A glutamate on a strand of a cytidine deaminase from Pseudonocardiaceae stands out at this site, an acidic side chain beside a patch of leucines and the start of the first helix. The binder is a nanobody, numbered sequentially along its chain rather than by an antibody scheme. Structures and outcomes alike are computed here, and no affinity is measured.

Target: MEILEKLRSIAVDTARNAYVPYSEFPVGAAAATSTGEIYRGCNIENASFGMTLCAEASLIGSLVSNGGEGIEVISCRTVAGVALAPCGRCRQMIMEIAGPACLVDLGEELVRLDTLLPVAFTGRDMDIETTLKNGKWNPSNGN

Starting nanobody: DVQLQASGGGSVQAGGSLRLSCVASQNIFDFLFMGWYRQVPGSQRERVALILEKYIDIAGSVEGRFTISRDNAKNSIYLQMNNLKPEDSAVYYCRALSDGSYWGQGTQVTVSS

The predicted pose of the binder on its target:
Amino acid sequence: MEILEKLRSIAVDTARNAYVPYSEFPVGAAAATSTGEIYRGCNIENASFGMTLCAEASLIGSLVSNGGEGIEVISCRTVAGVALAPCGRCRQMIMEIAGPACLVDLGEELVRLDTLLPVAFTGRDMDIETTLKNGKWNPSNGN
Amino acid sequence: DVQLQASGGGSVQAGGSLRLSCVASQNIFDFLFMGWYRQVPGSQRERVALILEKYIDIAGSVEGRFTISRDNAKNSIYLQMNNLKPEDSAVYYCRALSDGSYWGQGTQVTVSS
Repeated sequence: MEILEKLRSIAVDTARNAYVPYSEFPVGAAAATSTGEIYRGCNIENASFGMTLCAEASLIGSLVSNGGEGIEVISCRTVAGVALAPCGRCRQMIMEIAGPACLVDLGEELVRLDTLLPVAFTGRDMDIETTLKNGKWNPSNGN
Repeated sequence: DVQLQASGGGSVQAGGSLRLSCVASQNIFDFLFMGWYRQVPGSQRERVALILEKYIDIAGSVEGRFTISRDNAKNSIYLQMNNLKPEDSAVYYCRALSDGSYWGQGTQVTVSS
């Protein structure tokens, strides 16, 4: 099985765990890190809709808290396997951790994150250094 | 254990061409992707090209000048670099990602004006 298809399958499986009593629209995400580890997340709704976490947000929370570094490829899927583009908020959240070269799985194609979120607000705009390293996104210098 | 062997660097005048090669010790279908990165001393490595199944990505700074290709029978990827500019001078690394991130030894590319 190709590793990209494995990533997509993990996203679908993770969507089944979503907490979505209000929308009934479960979404799962899976991502491969810069070291080849796989992290996953699903949407977690809240009665206060502004508190809802998208699948990508919960994935990032798990990745960072477990010491993962960067995201090379991310895929978001419904339980039916339909590819989803991240919403604008999630594009910004992915950009912070993964940088502009992160590949986003749109199903029929992979697209760079900076195509989906051009001229993004980053740590470079705040003159902040990051601990991210070689081959990985560094918000302070735009790479 | 994955081993990547990069070669093909050298010195060339601006406007010239070079072709880099990277040979993997295992079947390259086993990788999520392979790619080429470059690094100038004091800077972070930047991705210049990537190949993932049918998908190819080329960095905007080298778009139209660099192309990446794959030869599955030789477990190799290549970077064709045309119309080289002094700002392309760097150490170039090939990379493969799977259950780990594997890097080849760097190969120096020097472009004189």

That glutamate is the target's Glu72, and it forms salt bridges with the starting binder's Arg47 (framework) and Arg95 (CDR3). The binder's CDR1 reaches the target's Ile3 and Leu4, while CDR2 covers its Leu103 and Leu110. Each variant edits the best design so far, called the parent.

Problem. How does the starting design respond to D30H in CDR1, E53D and Y55F in CDR2, and S98G in CDR3?

Solution. The variant is a better predicted binder and becomes the parent. The binder's Asp30 only grazed target Ile3, whereas His30 hydrogen-bonds to target Glu2. Binder Glu53 lay near that same acid, and the shorter Asp53 rests on target Met1 instead. Phe55 keeps the tyrosine's contacts with target Leu103 and Leu110, and binder position 98 stays peripheral. Less repulsion around target Glu2 may contribute, but no edit is isolated.

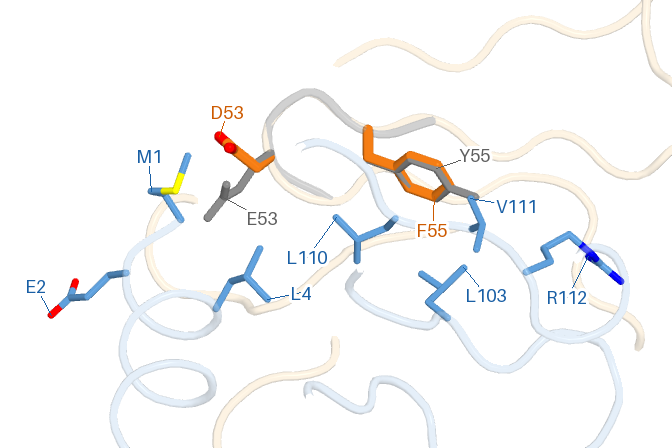
Y55F and E53D near target Met1, Glu2, Leu103 and Leu110, with old side chains gray, new ones orange and target residues blue. Here and below, any dashes link polar atoms that lie close in one sampled model; only those that persist from model to model count as bonds in the text.

Problem. What do L52V and F55M, both in CDR2, do to this parent?

Solution. The modelled interface deteriorates, and the parent stays. Binder Leu52 reached target Leu4 and Leu110, and Phe55 reached target Leu103 and Leu110. Each replacement retains only Leu110. Both are still hydrophobic, which suggests that size and shape also matter on this patch.

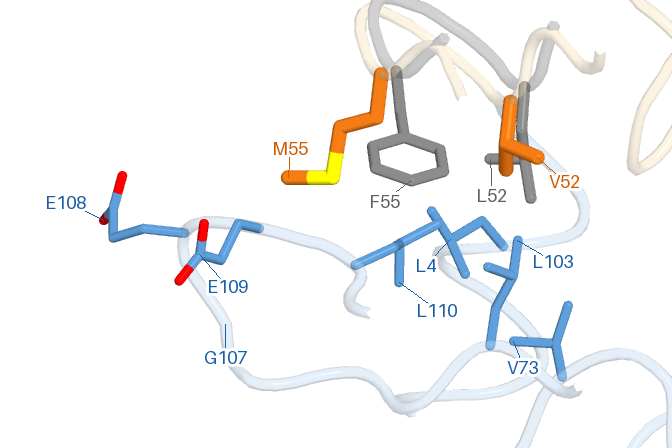
L52V and F55M with target Leu4, Leu103 and Leu110.

Problem. Are L32M, L52W, R95N and G100H, spread over all three CDRs, expected to help or hurt?

Solution. They are expected to hurt badly, and no reliable pose emerges. In the parent, Leu32 sits against target Ile3, Leu4 and Val73, and Gly100 skims target Thr35. Tryptophan may be too bulky for the place that binder Leu52 fills. Asparagine lacks the charge and reach with which binder Arg95 engages target Glu72 and the Ser34 backbone. The blame cannot be divided among the edits.

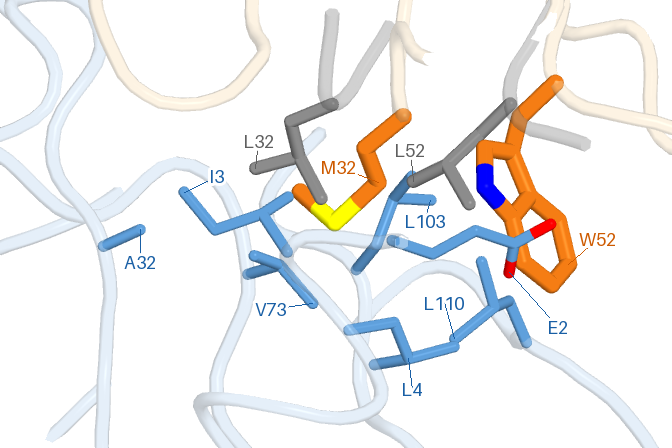
L32M and L52W with target Ile3, Leu4, Val73 and Leu110.

Problem. What follows from L50Y in CDR2 together with G98M in CDR3?

Solution. This is a much poorer predicted binder, which cannot be placed on the target with confidence. The parent's Leu50 lies against target Leu103, and its Gly98 lightly brushes target Ile3 and Gly36. Both edits add bulk, so crowding is plausible at either position.

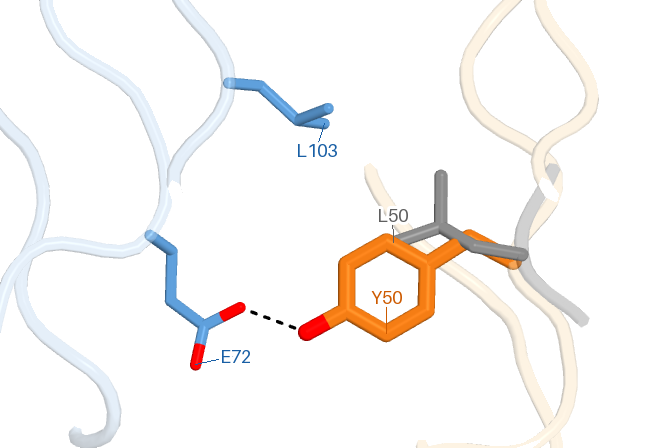
L50Y with target Glu72 and Leu103.

Problem. How does the design fare with L32D in CDR1 and D53E in CDR2?

Solution. The modelled interface improves, and both edits carry forward. Binder Leu32 offered only nonpolar contact with target Ile3, Leu4 and Val73. Asp32 nestles against target Glu2 and Ile3 and hydrogen-bonds to the backbone of Ile3 and Leu4. The first turn of a helix has unpaired amide groups, and aspartate is well suited to capping them, which may outweigh its closeness to the like charge of target Glu2.

Binder position 53, a glutamate again, trades target Met1 for Leu4. The binder's Arg47, Leu52 and Phe55 also gain contact with target Leu103, Val73 and Leu4, respectively. The predicted benefit belongs to the pair of edits.

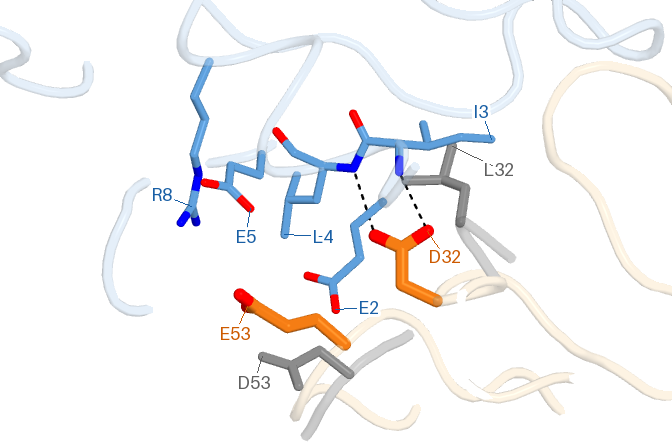
L32D and D53E with target Glu2, Ile3 and Leu4, the parent laid onto the variant's pose.

Problem. What is the effect of combining D32F, L50V, F55T and S101P?

Solution. The combination is predicted to be strongly deleterious, leaving no trustworthy pose, and the parent stands. Phenylalanine cannot make the side-chain hydrogen bonds of binder Asp32. Valine shortens the side chain facing target Leu103, and threonine removes a ring that spans target Leu4, Glu108, Glu109 and Leu110. Binder Ser101 only skirted target Ser34 and Thr35, though proline could reshape its loop. Any of these might contribute.

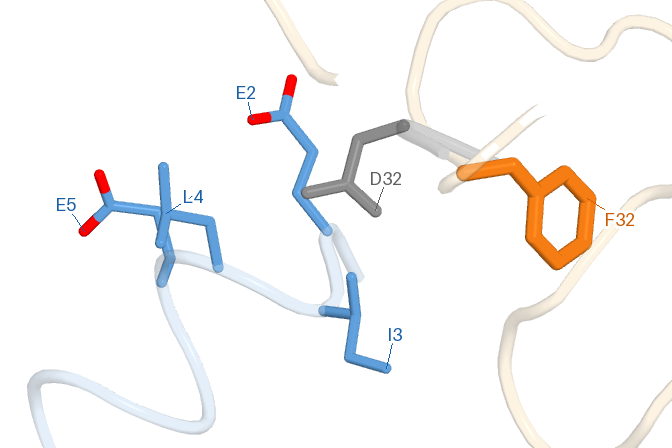
D32F with target Glu2, Ile3, Leu4 and Glu5.

Problem. How do F33A in CDR1 and F55Y in CDR2 compare with the parent?

Solution. The variant is expected to be a far weaker binder, and its placement is uncertain. The parent's Phe33 lies on target Glu72 and Val73, a surface that alanine would largely leave uncovered. Tyr55 adds a hydroxyl to the ring near target Leu4 and Leu110. The starting design accommodated tyrosine there, so the loss of binder Phe33 is a reasonable suspect, though it is not tested alone.

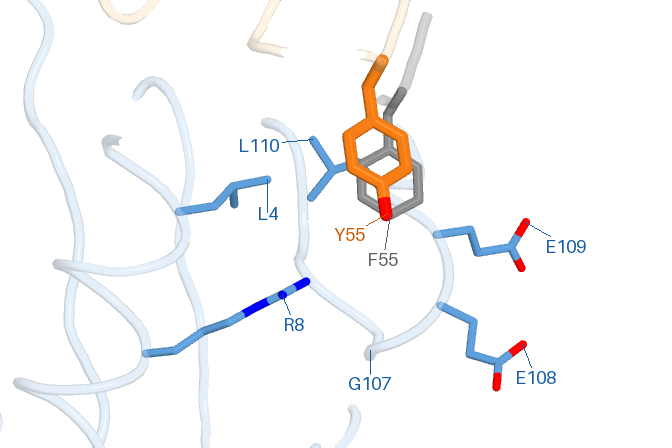
F55Y with target Leu4, Glu108, Glu109 and Leu110.

Problem. What happens with H30K in CDR1 and E53R in CDR2?

Solution. The modelled interface deteriorates sharply, with no dependable pose. In this parent, His30 is only loosely in touch with target Met1 and Glu2, and Glu53 rests on target Leu4. Positive charges might seem to suit target Glu2, but target Arg8 is also nearby and could repel an arginine. The known contacts do not settle the cause.

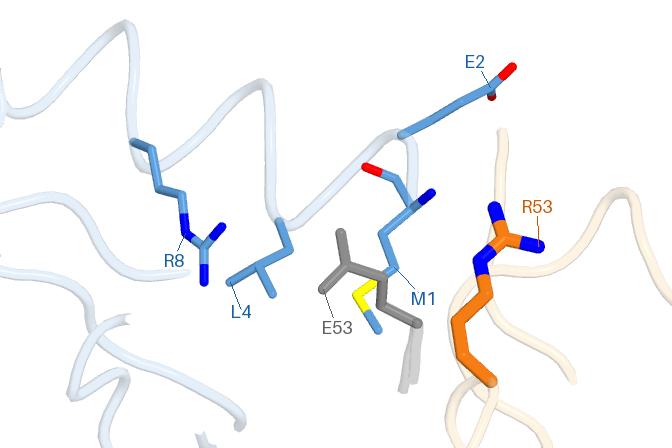
E53R with target Met1, Glu2, Leu4 and Arg8.

Problem. Where do D32Y in CDR1 and D57Q in CDR2 leave the design?

Solution. It becomes a much poorer predicted binder. The binder's Tyr32 touches target Ile3 but lacks the aspartate's hydrogen bonds to the helix backbone. Its Gln57 keeps contact with target Leu103 and hydrogen-bonds to the Leu110 backbone, but gives up the salt bridge from Asp57 to target Arg112.

The interface shifts elsewhere too: binder Glu53 gains a hydrogen bond to the target's Ile3 backbone, while binder Phe33 leaves target Val73. The new contacts apparently do not repay what the aspartates supplied, and the parent is kept.

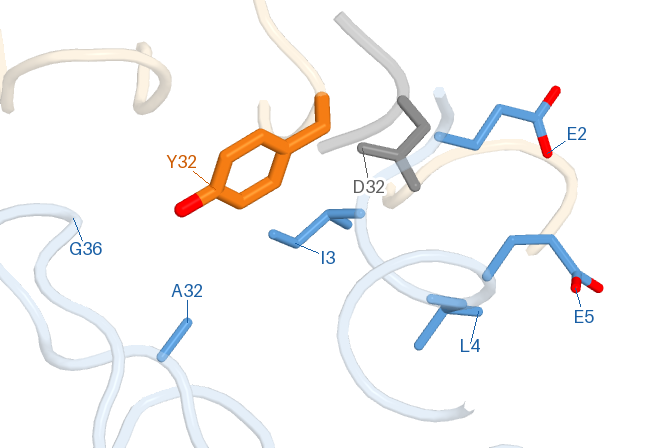
D32Y with target Glu2, Ile3 and Leu4.

Problem. What is predicted for L97A and G100D, both in CDR3?

Solution. They are expected to hurt severely, and the model finds no convincing pose. Binder Leu97 fits among target Ile3, Thr35, Gly36 and Glu72, a space alanine could hardly fill. Binder Gly100 merely skims target Thr35, but aspartate adds charge and restricts the backbone. Lost packing and an altered loop are both possible causes.

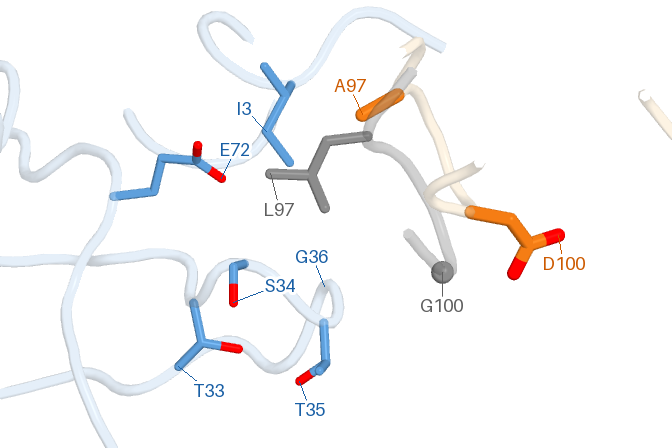
L97A and G100D with target Ile3, Thr35, Gly36 and Glu72.

Problem. How does a variant carrying F29L, L52G, F55L and L97I perform?

Solution. It is expected to bind far more weakly, and no pose is well supported. Binder Phe29 has only a glancing contact with target Glu2, but the other positions lie within the interface. Glycine removes the side chain that meets target Val73 and Leu110, leucine replaces the broad ring beside it, and isoleucine moves the branch point next to target Ile3. Together they probably erode the nonpolar fit.

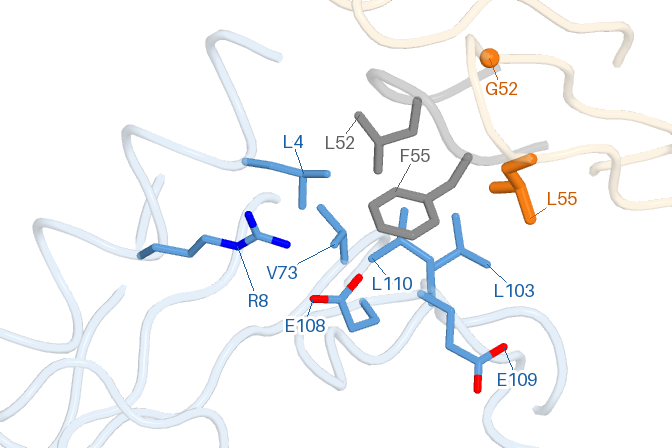
F55L and L52G with target Leu4, Val73, Leu103 and Leu110.

Problem. What comes of I28S in CDR1 and A59T in CDR2?

Solution. The pair is predicted to be beneficial, and this variant is the new parent. Binder position 28 has no persistent contact with the target before or after, and Thr59 loses the alanine's faint contact with target Arg112. Elsewhere, binder Leu52 regains target Leu4 while binder Arg47 loses its packing against target Leu103. These contacts do not explain the gain, which may be indirect.

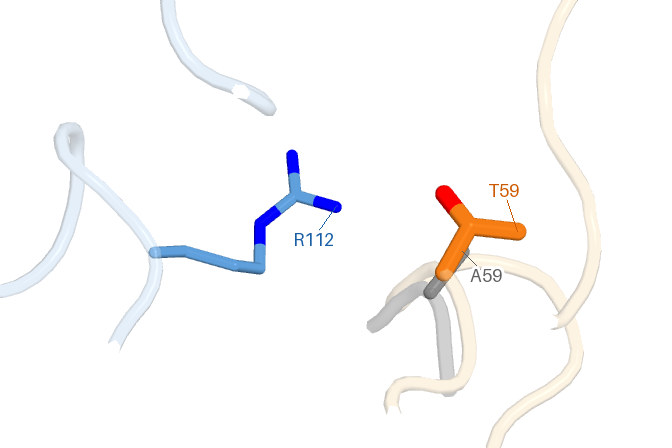
A59T with target Arg112.

Problem. What do D32N in CDR1 and R95K in CDR3 change?

Solution. Although both are conservative, the variant is a much poorer predicted binder. The binder's Lys95 preserves the salt bridge to target Glu72 and the hydrogen bond to the Ser34 backbone. Its Asn32, however, hydrogen-bonds to target Glu2 and loses the bonds that Asp32 makes to the backbone of target Met1, Ile3 and Leu4.

Binder Leu52 also slips off target Leu4 and Val73, while binder Ser101 gains target Thr35. The contacts point toward the lost helix cap, without ruling out a cost from lysine.

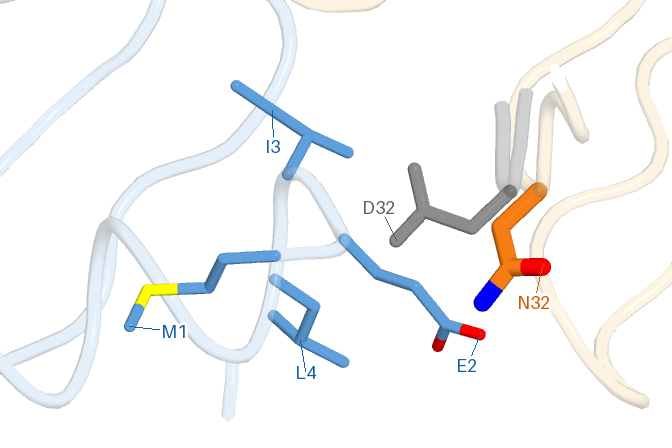
D32N with target Met1, Glu2, Ile3 and Leu4.

Problem. What if D32L and F55Y restore the starting residues at these positions?

Solution. The reversal is predicted to be strongly deleterious, and no credible pose remains. Leucine cannot cap the target's helix, and tyrosine adds a polar tip to the ring beside target Leu4 and Leu110. The starting design has a pose with both residues, so their effect seems to depend on the surrounding sequence.

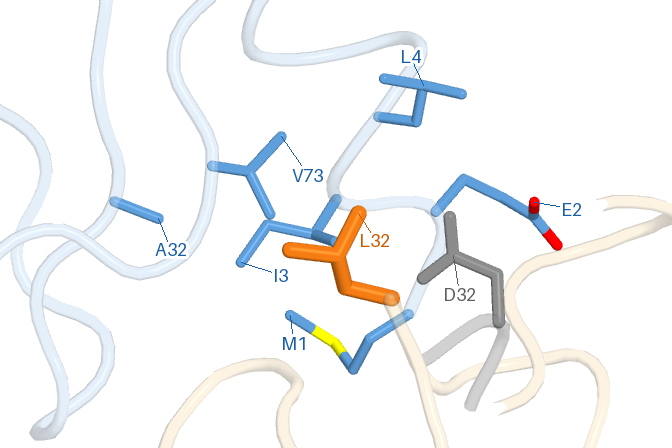
D32L with target Met1, Glu2, Ile3 and Leu4, the variant laid onto the parent's pose.

Problem. How do H30V and D32V in CDR1 fare alongside L50I and F55S in CDR2?

Solution. The modelled interface deteriorates greatly, and the binder's position is unresolved. The parent's His30 bonds to target Met1 backbone to backbone, which valine could in principle retain. Val32 cannot cap the helix, however, Ile50 presents a different shape to target Leu103, and Ser55 gives up the ring on target Leu110. Their separate costs are unknown.

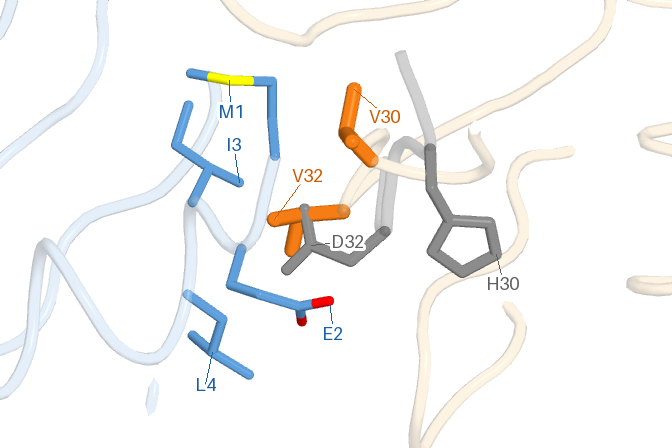
D32V and H30V with target Met1, Glu2, Ile3 and Leu4, the variant laid onto the parent's pose.

Problem. What is the result of T59Q in CDR2 with G100H in CDR3?

Solution. The edits are predicted to be roughly neutral, so the parent is retained. Binder position 59 still makes no lasting contact, and His100 grazes target Thr35 as glycine did, though binder Leu52 loses target Leu4. Both positions appear tolerant of these edits, making G100H an unlikely sole cause of the earlier loss with L32M, L52W and R95N.

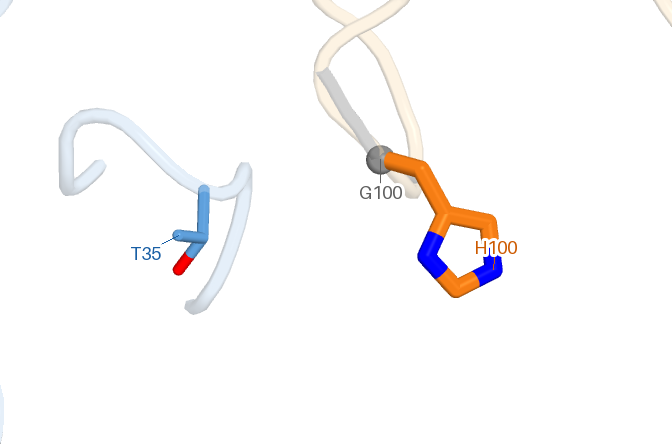
G100H with target Thr35.

The best design overall carries I28S, D30H, L32D, Y55F, A59T and S98G, with position 53 back at its original glutamate. It is a far better predicted binder than the start, although confidence in its modelled interface is only moderate.

Final nanobody: DVQLQASGGGSVQAGGSLRLSCVASQNSFHFDFMGWYRQVPGSQRERVALILEKFIDITGSVEGRFTISRDNAKNSIYLQMNNLKPEDSAVYYCRALGDGSYWGQGTQVTVSS

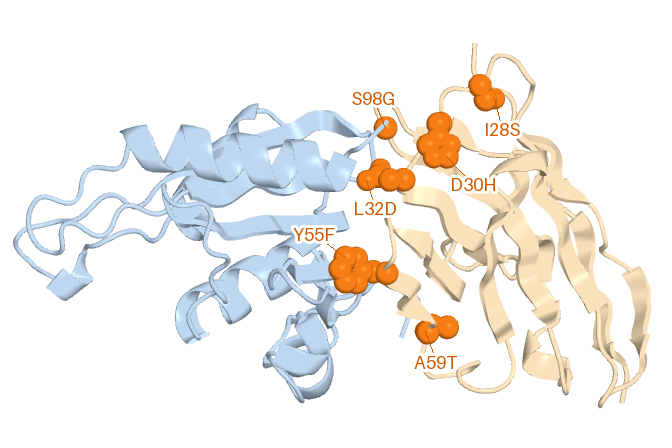
The whole final complex, with the target pale blue, the binder pale orange and side chains that differ from the start as orange spheres.

Since every variant combines edits, advice on single positions remains an inference. The predictions favor aspartate at binder position 32, capping the target's helix at Ile3 and Leu4, with the binder's His30 and Phe31 against target Met1. They favor a close nonpolar fit from binder Leu50, Leu52 and Phe55 over target Leu4, Val73, Leu103 and Leu110, joined by binder Glu53 on Leu4. Around target Glu72, the favored design keeps Phe33 and Leu97 for packing and Arg47 and Arg95 for salt bridges, while its Asp57 pairs with target Arg112.

The predictions disfavor variants that replace binder Asp32, even with asparagine, that shrink or greatly enlarge the nonpolar side chains, that remove the charge at binder position 57 or 95, or that make positions 30 and 53 basic together. Binder positions 59 and 100, at the rim, appear to allow some variation.